# Fitting a nanobody to a Leuconostoc oxidase-family protein

How do you grip a surface that is both greasy and charged? This site on a pyridoxamine 5'-phosphate oxidase family protein from Leuconostoc mixes leucines, isoleucines and valines with acids, bases and exposed backbone. A binder has to cover the hydrocarbon without stranding polar groups.

Target: MLQKTLGILENVMVLSTVSESKALTTSVITFKQSRSESNVFYLVTAGDTQRVAQIRATGRAAFTTWYQAKTGQRISSNQVTATIIDDRELQHTLDKHPEIKELSDDFSHQVIIKLRVHTLIIESFRDQPRVMTFEN

Starting nanobody: QVQLVESGGGLVQAGGSLRLSCVVSGSIFSVGVLGWYRQAPGKQRELVAAINSGDTTYYVDSVKGRFTISKDNAKKTVYLQMNSLKPEDTADYFCNLLFFRDGLQDVWGQGTQVTVSS

Folding the sequences together gives this model.
Amino acid sequence: MLQKTLGILENVMVLSTVSESKALTTSVITFKQSRSESNVFYLVTAGDTQRVAQIRATGRAAFTTWYQAKTGQRISSNQVTATIIDDRELQHTLDKHPEIKELSDDFSHQVIIKLRVHTLIIESFRDQPRVMTFEN
Amino acid sequence: QVQLVESGGGLVQAGGSLRLSCVVSGSIFSVGVLGWYRQAPGKQRELVAAINSGDTTYYVDSVKGRFTISKDNAKKTVYLQMNSLKPEDTADYFCNLLFFRDGLQDVWGQGTQVTVSS
């Protein structure tokens, strides 16, 4: 059963993706921040989903997390480049970024969503939002 | 494919202690939310304690100060240390793992019985 407090959902985001016709899809997905690039987030999902098709077509995404119970903070962004890593590149990416393996034990029918965040917003219950900008 | 196996239940006298263990078969252990739930006869299953990847914990009020949830990432094991046990703690205890991948993934063990005698 899901816990009643959303603040314990630390490694979970709501991801929004968009089609070329501007249809929106929202998803709830467990993610992992890259160990080597602080503005990169990885997700794993089935390859035959609407969210994957939308990312292939537009490369656009937005996300938010829940407010963490410990800090009272959440992160979000709508300045994100999203890419799909599959097939030839999938095993190479897992070798280079082994933290992604924490998201699944079987990648045979899955793809990696790579989110590169250009502007990250950090919000809390009481303080002014902080904005971080990344050049790469 | 993720499997959860609990152990450590048994019969104990009131005031005693038990430690429950749950071994998780999968790397998702490290990013999922791990929990212990319990179900007494005729009652609904209730959350007892939870721990997330960042070691943030939650406890239901009736066990605060008596129970401690912890984990060992290397062993993919979550523990529930139960001290100062009371007869009302008698229940089946279930390990739970929560994560999101193509919808909610909500995985349960088969449970381990704890019986506290007065």
């Amino acid at each position: 059963m899901l816990q009643k407090t959303l603040g314990i959902l630390e490694n979970v985001m709501v991801l929004s993706t968009v089609s070329e016709s501007k249809a929106l899809t929202t998803s709830v997905i467990t993610f992992k921040q890259s160990r080597s690039e602080s503005n990169v987030f990885y997700l794993v999902t089935a390859g035959d989903t609407q969210r994957v098709a939308q990312i292939r077509a537009t490369g656009r995404a937005a996300f938010t997390t829940w407010y963490q119970a410990k800090t009272g903070q959440r992160i979000s962004s709508n300045q994100v480049t999203a890419t799909i890593i599959d097939d030839r590149e999938l095993q190479h990416t897992l070798d280079k970024h082994p933290e992604i393996k924490e998201l699944s034990d079987d990648f045979s029918h899955q793809v990696i969503i790579k989110l590169r965040v250009h502007t990250l917003i950090i919000e809390s219950f009481r303080d002014q939002p902080r904005v971080m900008t990344f050049e790469n | 494919q993720v499997q959860l196996v609990e152990s450590g239940g048994g019969l104990v006298q009131a005031g005693g202690s038990l430690r429950l263990s749950c071994v998780v078969s999968g790397s998702i252990f490290s990013v999922g939310v791990l929990g212990w739930y319990r179900q007494a006869p005729g009652k609904q299953r209730e959350l007892v304690a939870a721990i997330n990847s960042g070691d943030t914990t939650y406890y239901v009020d009736s066990v605060k100060g008596r129970f401690t949830i912890s984990k060992d990432n290397a062993k993919k094991t979550v523990y529930l240390q139960m001290n100062s046990l009371k007869p009302e703690d008698t229940a089946d205890y279930f390990c739970n793992l929560l994560f999101f991948r193509d919808g909610l993934q909500d995985v349960w063990g088969q449970g381990t019985q704890v019986t506290v005698s007065s």

All structures and outcomes here are computed, not measured. Numbering runs sequentially along each chain, without an antibody scheme. Mutations are always in the nanobody, and each candidate is built from, and compared with, the incumbent, the best design so far.

## Asn52Asp, Arg101Ser, Asp102Ser, Asp106Glu

In CDR2, Asn52 hydrogen-bonds to target Glu10 and the Ile8 backbone. In CDR3, Arg101 bonds to target Leu103 and Ser104, Asp102 salt-bridges target Arg51, and Asp106 has no steady partner. Would this candidate improve our hit?

Result: No, a large predicted setback.

No reliable pose emerges. Losing the salt bridge and placing an acid beside target Glu10 are both plausible causes.

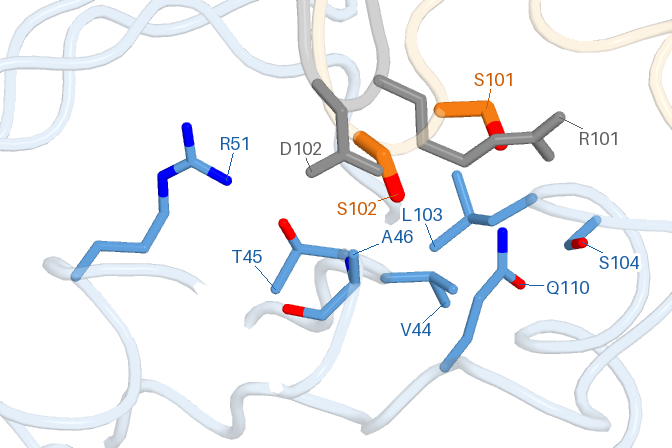
Arg101Ser and Asp102Ser, laid onto the earlier design's pose near target Val44, Arg51 and Ser104, with old side chains gray, new ones orange and target residues blue. Only one of the repeated predictions is pictured each time, with dashes for its possible hydrogen bonds; the description keeps to bonds found in a majority of the models.

## Asn52His, Asp102Glu

Besides their bonds to target Glu10 and Arg51, Asn52 rests on target Ile8 and Asp102 bonds to target Thr45 and Ala46. Would dropping this candidate mean missing a better binder?

Result: No, predicted binding declines steeply.

The placement is again uncertain. Glutamate keeps the charge but reaches farther, so either position may be sensitive to shape.

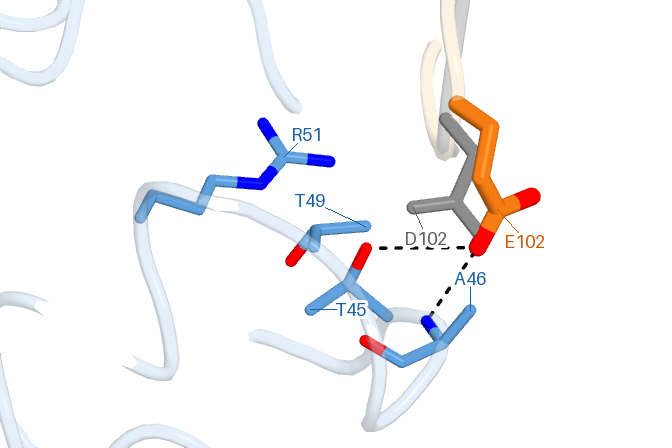
Asp102Glu beside target Thr45, Ala46 and Arg51.

## Ala50Pro, Asn96Ala

Ala50 in CDR2 grazes target Ile8, while Asn96 in CDR3 makes no lasting contact. Which way does binding move?

Result: Sharply downward, in the prediction.

There is no dependable pose, and the old contacts don't explain why. Proline might distort the nanobody's own backbone.

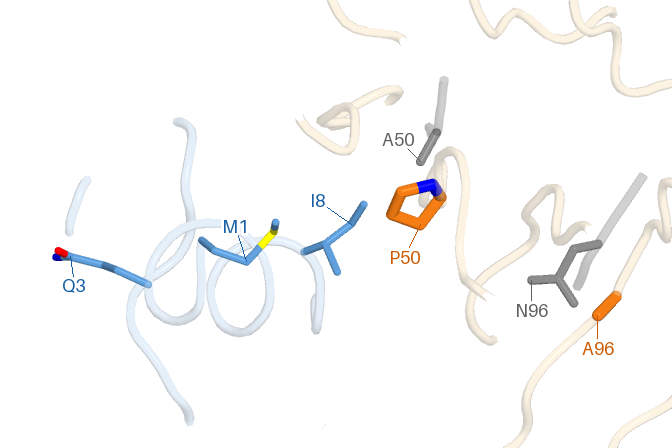
Ala50Pro and Asn96Ala, with target Met1, Gln3 and Ile8.

## Gly26Lys, Ser30Ala

In CDR1, Gly26 brushes target Asp105 and Ser30 lies against target Glu102. If the budget covers only improvements, does this candidate qualify?

Result: It qualifies; predicted binding goes up, and it becomes the incumbent.

Lys26 now leans on target Asp105, and Ala30 keeps the Glu102 contact. A positive charge plausibly suits this acidic patch, though the mutations are not tested separately.

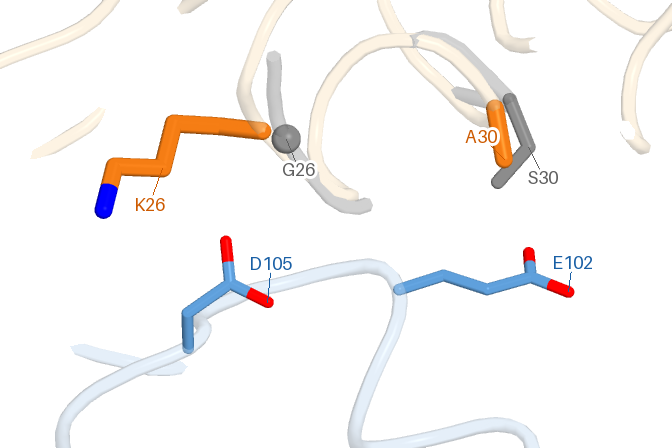
Ser30Ala and Gly26Lys beside target Glu102 and Asp105.

## Ile28Val, Val31Ile, Asn52Asp, Thr56Ile

In CDR1, Ile28 packs against target Leu103, and Val31 against target Thr30 and Glu102. Asn52 bonds to target Ile8 and Glu10, while Thr56 skims target Ile8, Ala69 and Lys70. Do these mutations undermine the incumbent?

Result: Yes, severely, according to the prediction.

The complex has no trustworthy pose. Asn52Asp is again a suspect, since it could repel target Glu10.

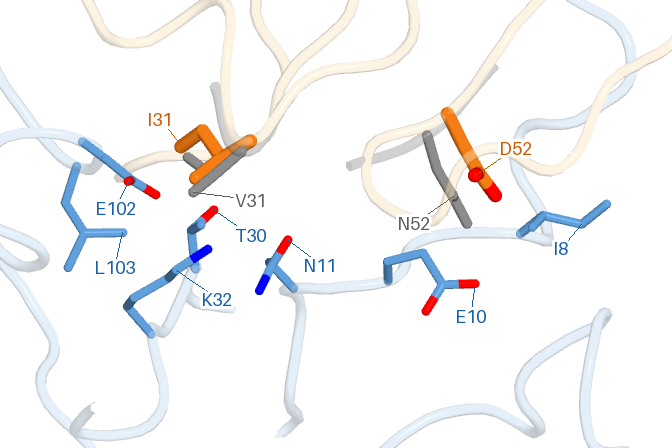
Val31Ile and Asn52Asp near target Ile8, Glu10, Thr30 and Glu102.

## Ser27Arg, Gly32Ala, Gly54Gln, Leu98Phe

Ser27 hydrogen-bonds to target Asp105, and Gly32 has no regular contact. Gly54's backbone bonds to target Lys70, and Leu98 just reaches target Leu9. Has binding improved?

Result: Yes, predicted binding improves, and all four mutations carry forward.

Arg27 bonds to the backbone of target Lys101, Ser104 and Asp105. Gln54 settles against target Glu10 and Phe98 against target Leu9, while Ala32 stays free. The longer side chains probably fill unused space, but credit cannot be divided.

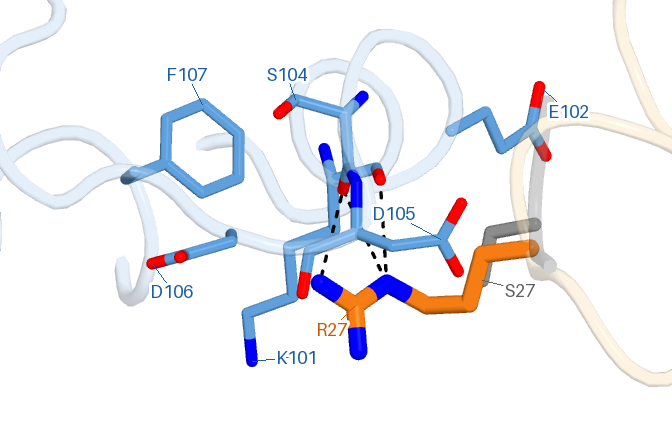
Ser27Arg beside target Lys101, Ser104 and Asp105.

## Thr56Ile, Arg101Phe

Thr56 now hydrogen-bonds to target Glu10, and Arg101 lies along target Val44, Thr45 and Gln110. Would switching to this candidate help?

Result: No, it is a major predicted setback.

Phe101 keeps the same neighbors, and Ile56 packs on target Ile8, Ala69 and Lys70. But both Thr56's and Asn52's bonds to target Glu10 vanish. Greasy contact seems a poor substitute for polar pairing here.

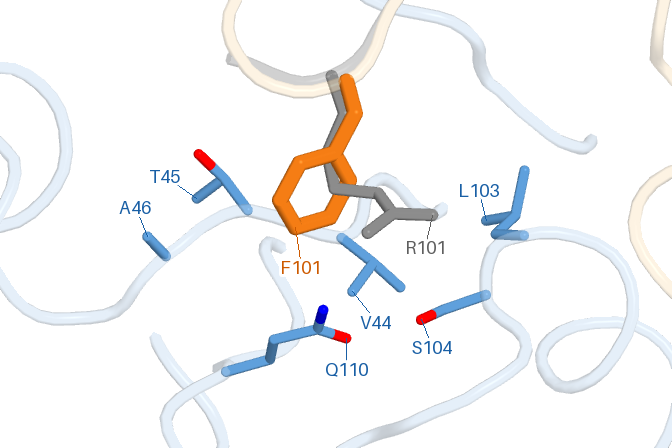
Arg101Phe among target Val44, Thr45 and Gln110.

## Ile28Val, Asn52Asp, Asp55Gly, Arg101Ser

Ile28 covers target Leu103, Asn52 holds target Ile8 and Glu10, Asp55 grazes target Lys70, and Arg101 rests on target Val44. Would skipping this candidate cost us a better binder?

Result: No, modelled binding falls a long way.

Asp52 has no steady contact, consistent with repulsion by target Glu10. Ser101 bonds to target Val44 and Arg51 but loses arginine's packing. Val28 still covers target Leu103, and Gly55 stays peripheral.

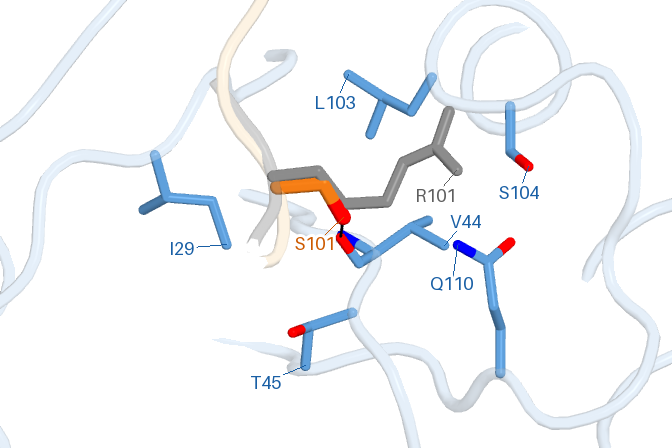
Arg101Ser near target Val44, Thr45 and Gln110.

## Ser53Arg, Arg101Gln

Ser53 hydrogen-bonds to target Asn11, and Arg101 packs along target Val44, Thr45 and Gln110. In which direction does binding change?

Result: Downward; predicted binding deteriorates.

Arg53 lands near target Lys32, a likely charge clash. Gln101 bonds to target Arg51, Leu103 and Gln110, but the nanobody's Phe100 loses touch with target Leu9. Either mutation could be responsible.

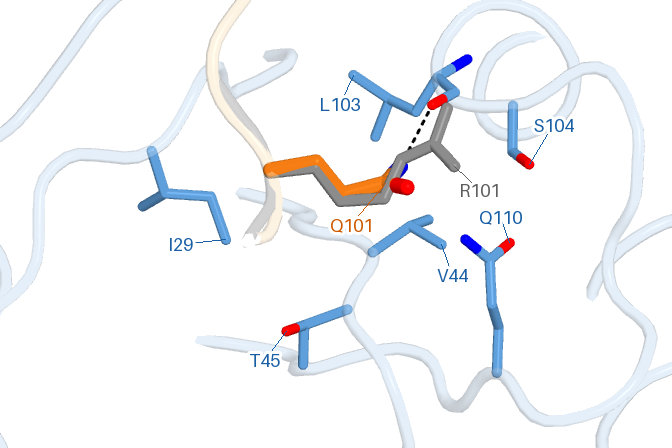
Arg101Gln near target Val44, Leu103 and Gln110.

## Ala30Leu, Asn52His, Asp55Ala, Tyr58Glu

Ala30 touches target Glu102, and Asn52 bonds to target Ile8 and Glu10. Asp55 skims target Lys70, and Tyr58 skims target Lys4, Thr5 and Ile8. Does this candidate earn a place in the budget?

Result: It doesn't; predicted binding goes down.

His52 touches target Glu10 without asparagine's hydrogen bonds, and Arg27 loses several of its own. Those losses may explain the decline. Leu30 stays on target Glu102, Ala55 remains marginal, and Glu58 finds no partner.

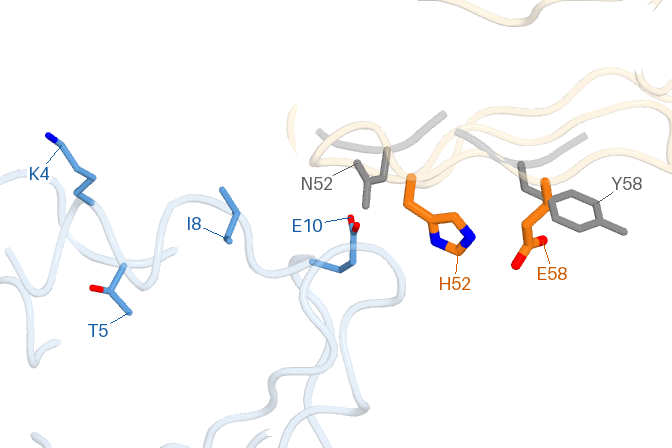
Asn52His and Tyr58Glu with target Lys4, Thr5, Ile8 and Glu10.

## Ile28Tyr, Ser53Asn, Tyr58Arg, Phe98Tyr

Ile28 and Phe98 cover target Leu103 and Leu9, respectively. Ser53 bonds to target Asn11, and Tyr58 lightly touches target Lys4. Does this set undercut what the incumbent does well?

Result: Yes, predicted binding suffers badly.

No convincing pose appears. The new tyrosines could crowd the leucines, or Arg58 could repel target Lys4.

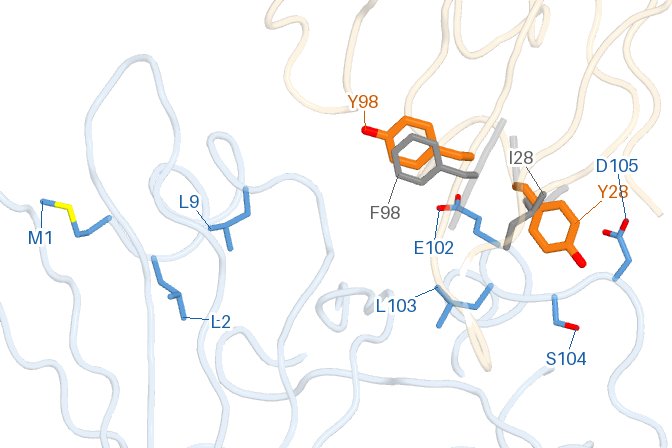
Ile28Tyr and Phe98Tyr near target Leu2, Leu9 and Leu103.

## Ile28Val, Ser53Ala

Ile28 packs on target Leu103 and bonds through its backbone to target Asp105. Ser53 bonds to target Asn11. Does trimming both improve binding?

Result: Yes, predicted binding improves, giving a new incumbent.

Val28 contacts target Leu103 and Ser104, Ala53 only grazes target Asn11, and Tyr58 settles onto target Lys4. Smaller side chains may seat the loops better. The earlier Ile28Val candidates both carried Asn52Asp, which strengthens suspicion of that mutation.

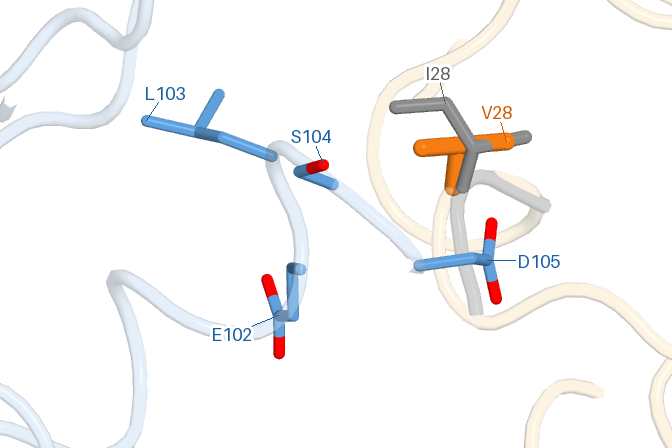
Ile28Val beside target Leu103 and Ser104.

## Phe98Tyr, Arg101Phe

Phe98 packs on target Leu2 and Leu9. Arg101 touches target Val44 and again bonds to target Leu103 and Ser104. Is this candidate worth swapping in?

Result: No, the predicted setback is large.

Tyr98 keeps only target Leu9. Phe101 packs on target Val44, Thr45 and Gln110 but cannot supply arginine's hydrogen bonds, and neighboring Asp102 loses target Ala46. A ring may fit this partly polar spot poorly.

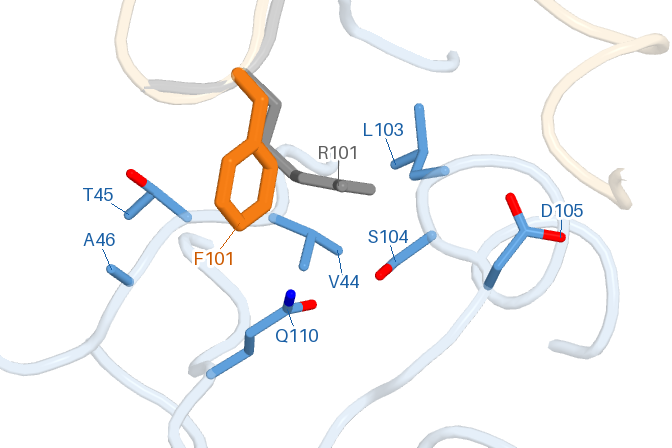
Arg101Phe near target Val44, Leu103, Ser104 and Gln110.

## Arg27Ser, Gln54Phe

Arg27 bonds to the backbone of target Lys101, Ser104 and Asp105, while Gln54 rests on target Glu10. Would leaving this candidate out forfeit a better binder?

Result: No, computed binding declines.

Ser27 holds only target Asp105, while Phe54 packs against target Glu10 and Asn11. Losing arginine's reach is a likely cost, although the ring beside an acid may contribute.

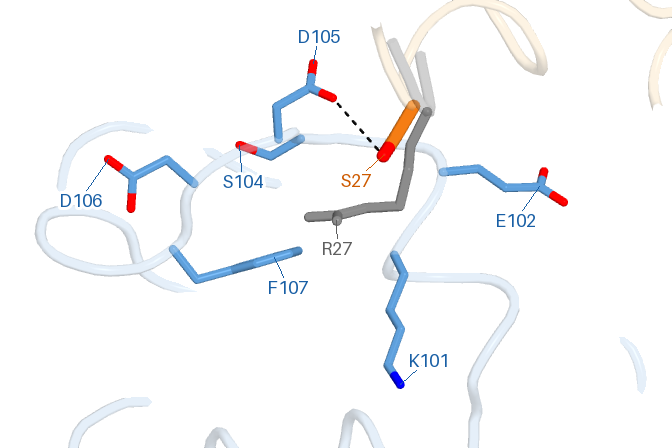
Arg27Ser beside target Lys101, Ser104 and Asp105.

## Arg27Asn, Asn52Gln, Ala53Pro, Phe99Leu

Arg27 spans target Lys101, Ser104 and Asp105, and Asn52 bonds to target Ile8 and Glu10. Ala53 and Phe99 brush target Asn11 and Thr30, respectively. Which way does binding shift?

Result: Far downward, by prediction.

Asn27 retains only target Asp105, and Gln52 bonds to the target's backbone at Ile8 and Glu10. Pro53 and Leu99 pack closer, but Val31 loses its bond to target Asn11 and Phe98 leaves target Leu9. The losses apparently outweigh the gains.

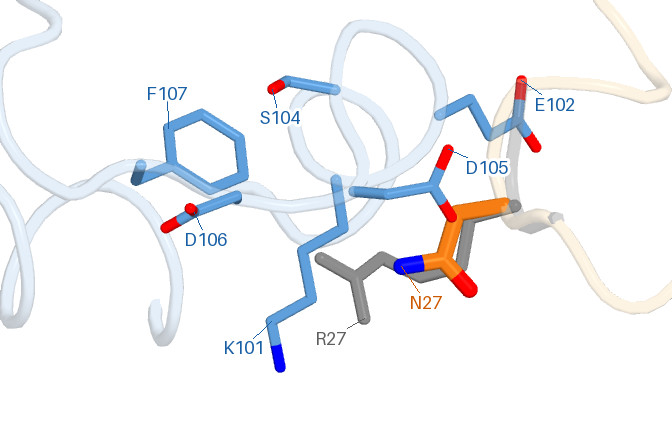
Arg27Asn beside target Lys101, Ser104 and Asp105.

## What this target wants

The best design carries Gly26Lys, Ser27Arg, Ile28Val, Ser30Ala, Gly32Ala, Ser53Ala, Gly54Gln and Leu98Phe. Its modelled interface is confident, and it is predicted to bind far better than the start.

Final nanobody: QVQLVESGGGLVQAGGSLRLSCVVSKRVFAVAVLGWYRQAPGKQRELVAAINAQDTTYYVDSVKGRFTISKDNAKKTVYLQMNSLKPEDTADYFCNLFFFRDGLQDVWGQGTQVTVSS

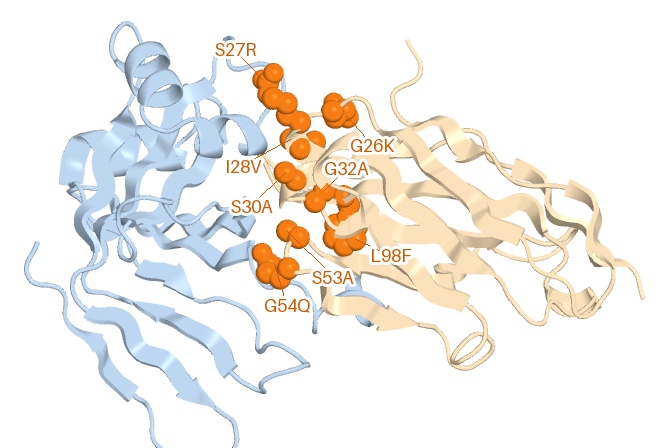
The final complex, with the target pale blue, the nanobody pale orange and side chains that differ from the start as orange spheres.

In CDR1, the predictions favor long, positive side chains: Lys26 salt-bridges target Asp105, and Arg27 bonds to the nearby backbone. Compact, nonpolar Val28, Ala30 and Val31 cover target Glu102 and Leu103.

In CDR2, they favor neutral hydrogen bonders, Asn52 and Thr56, facing target Glu10, with a small residue at 53.

In CDR3, they favor Phe98 on target Leu2 and Leu9, and Phe100, never varied, on target Leu2, Val12, Val28 and Ile29. Arg101 combines packing with hydrogen bonding, and Asp102 pairs with target Arg51.

Every candidate that replaces Asn52, Arg101 or Asp102 is predicted to bind worse, though each carries other mutations too. With that caveat, the predictions argue for keeping those residues, and against shortening Arg27, putting isoleucine at 56 or tyrosine at 98, or placing like charges beside target Glu10 or Lys32.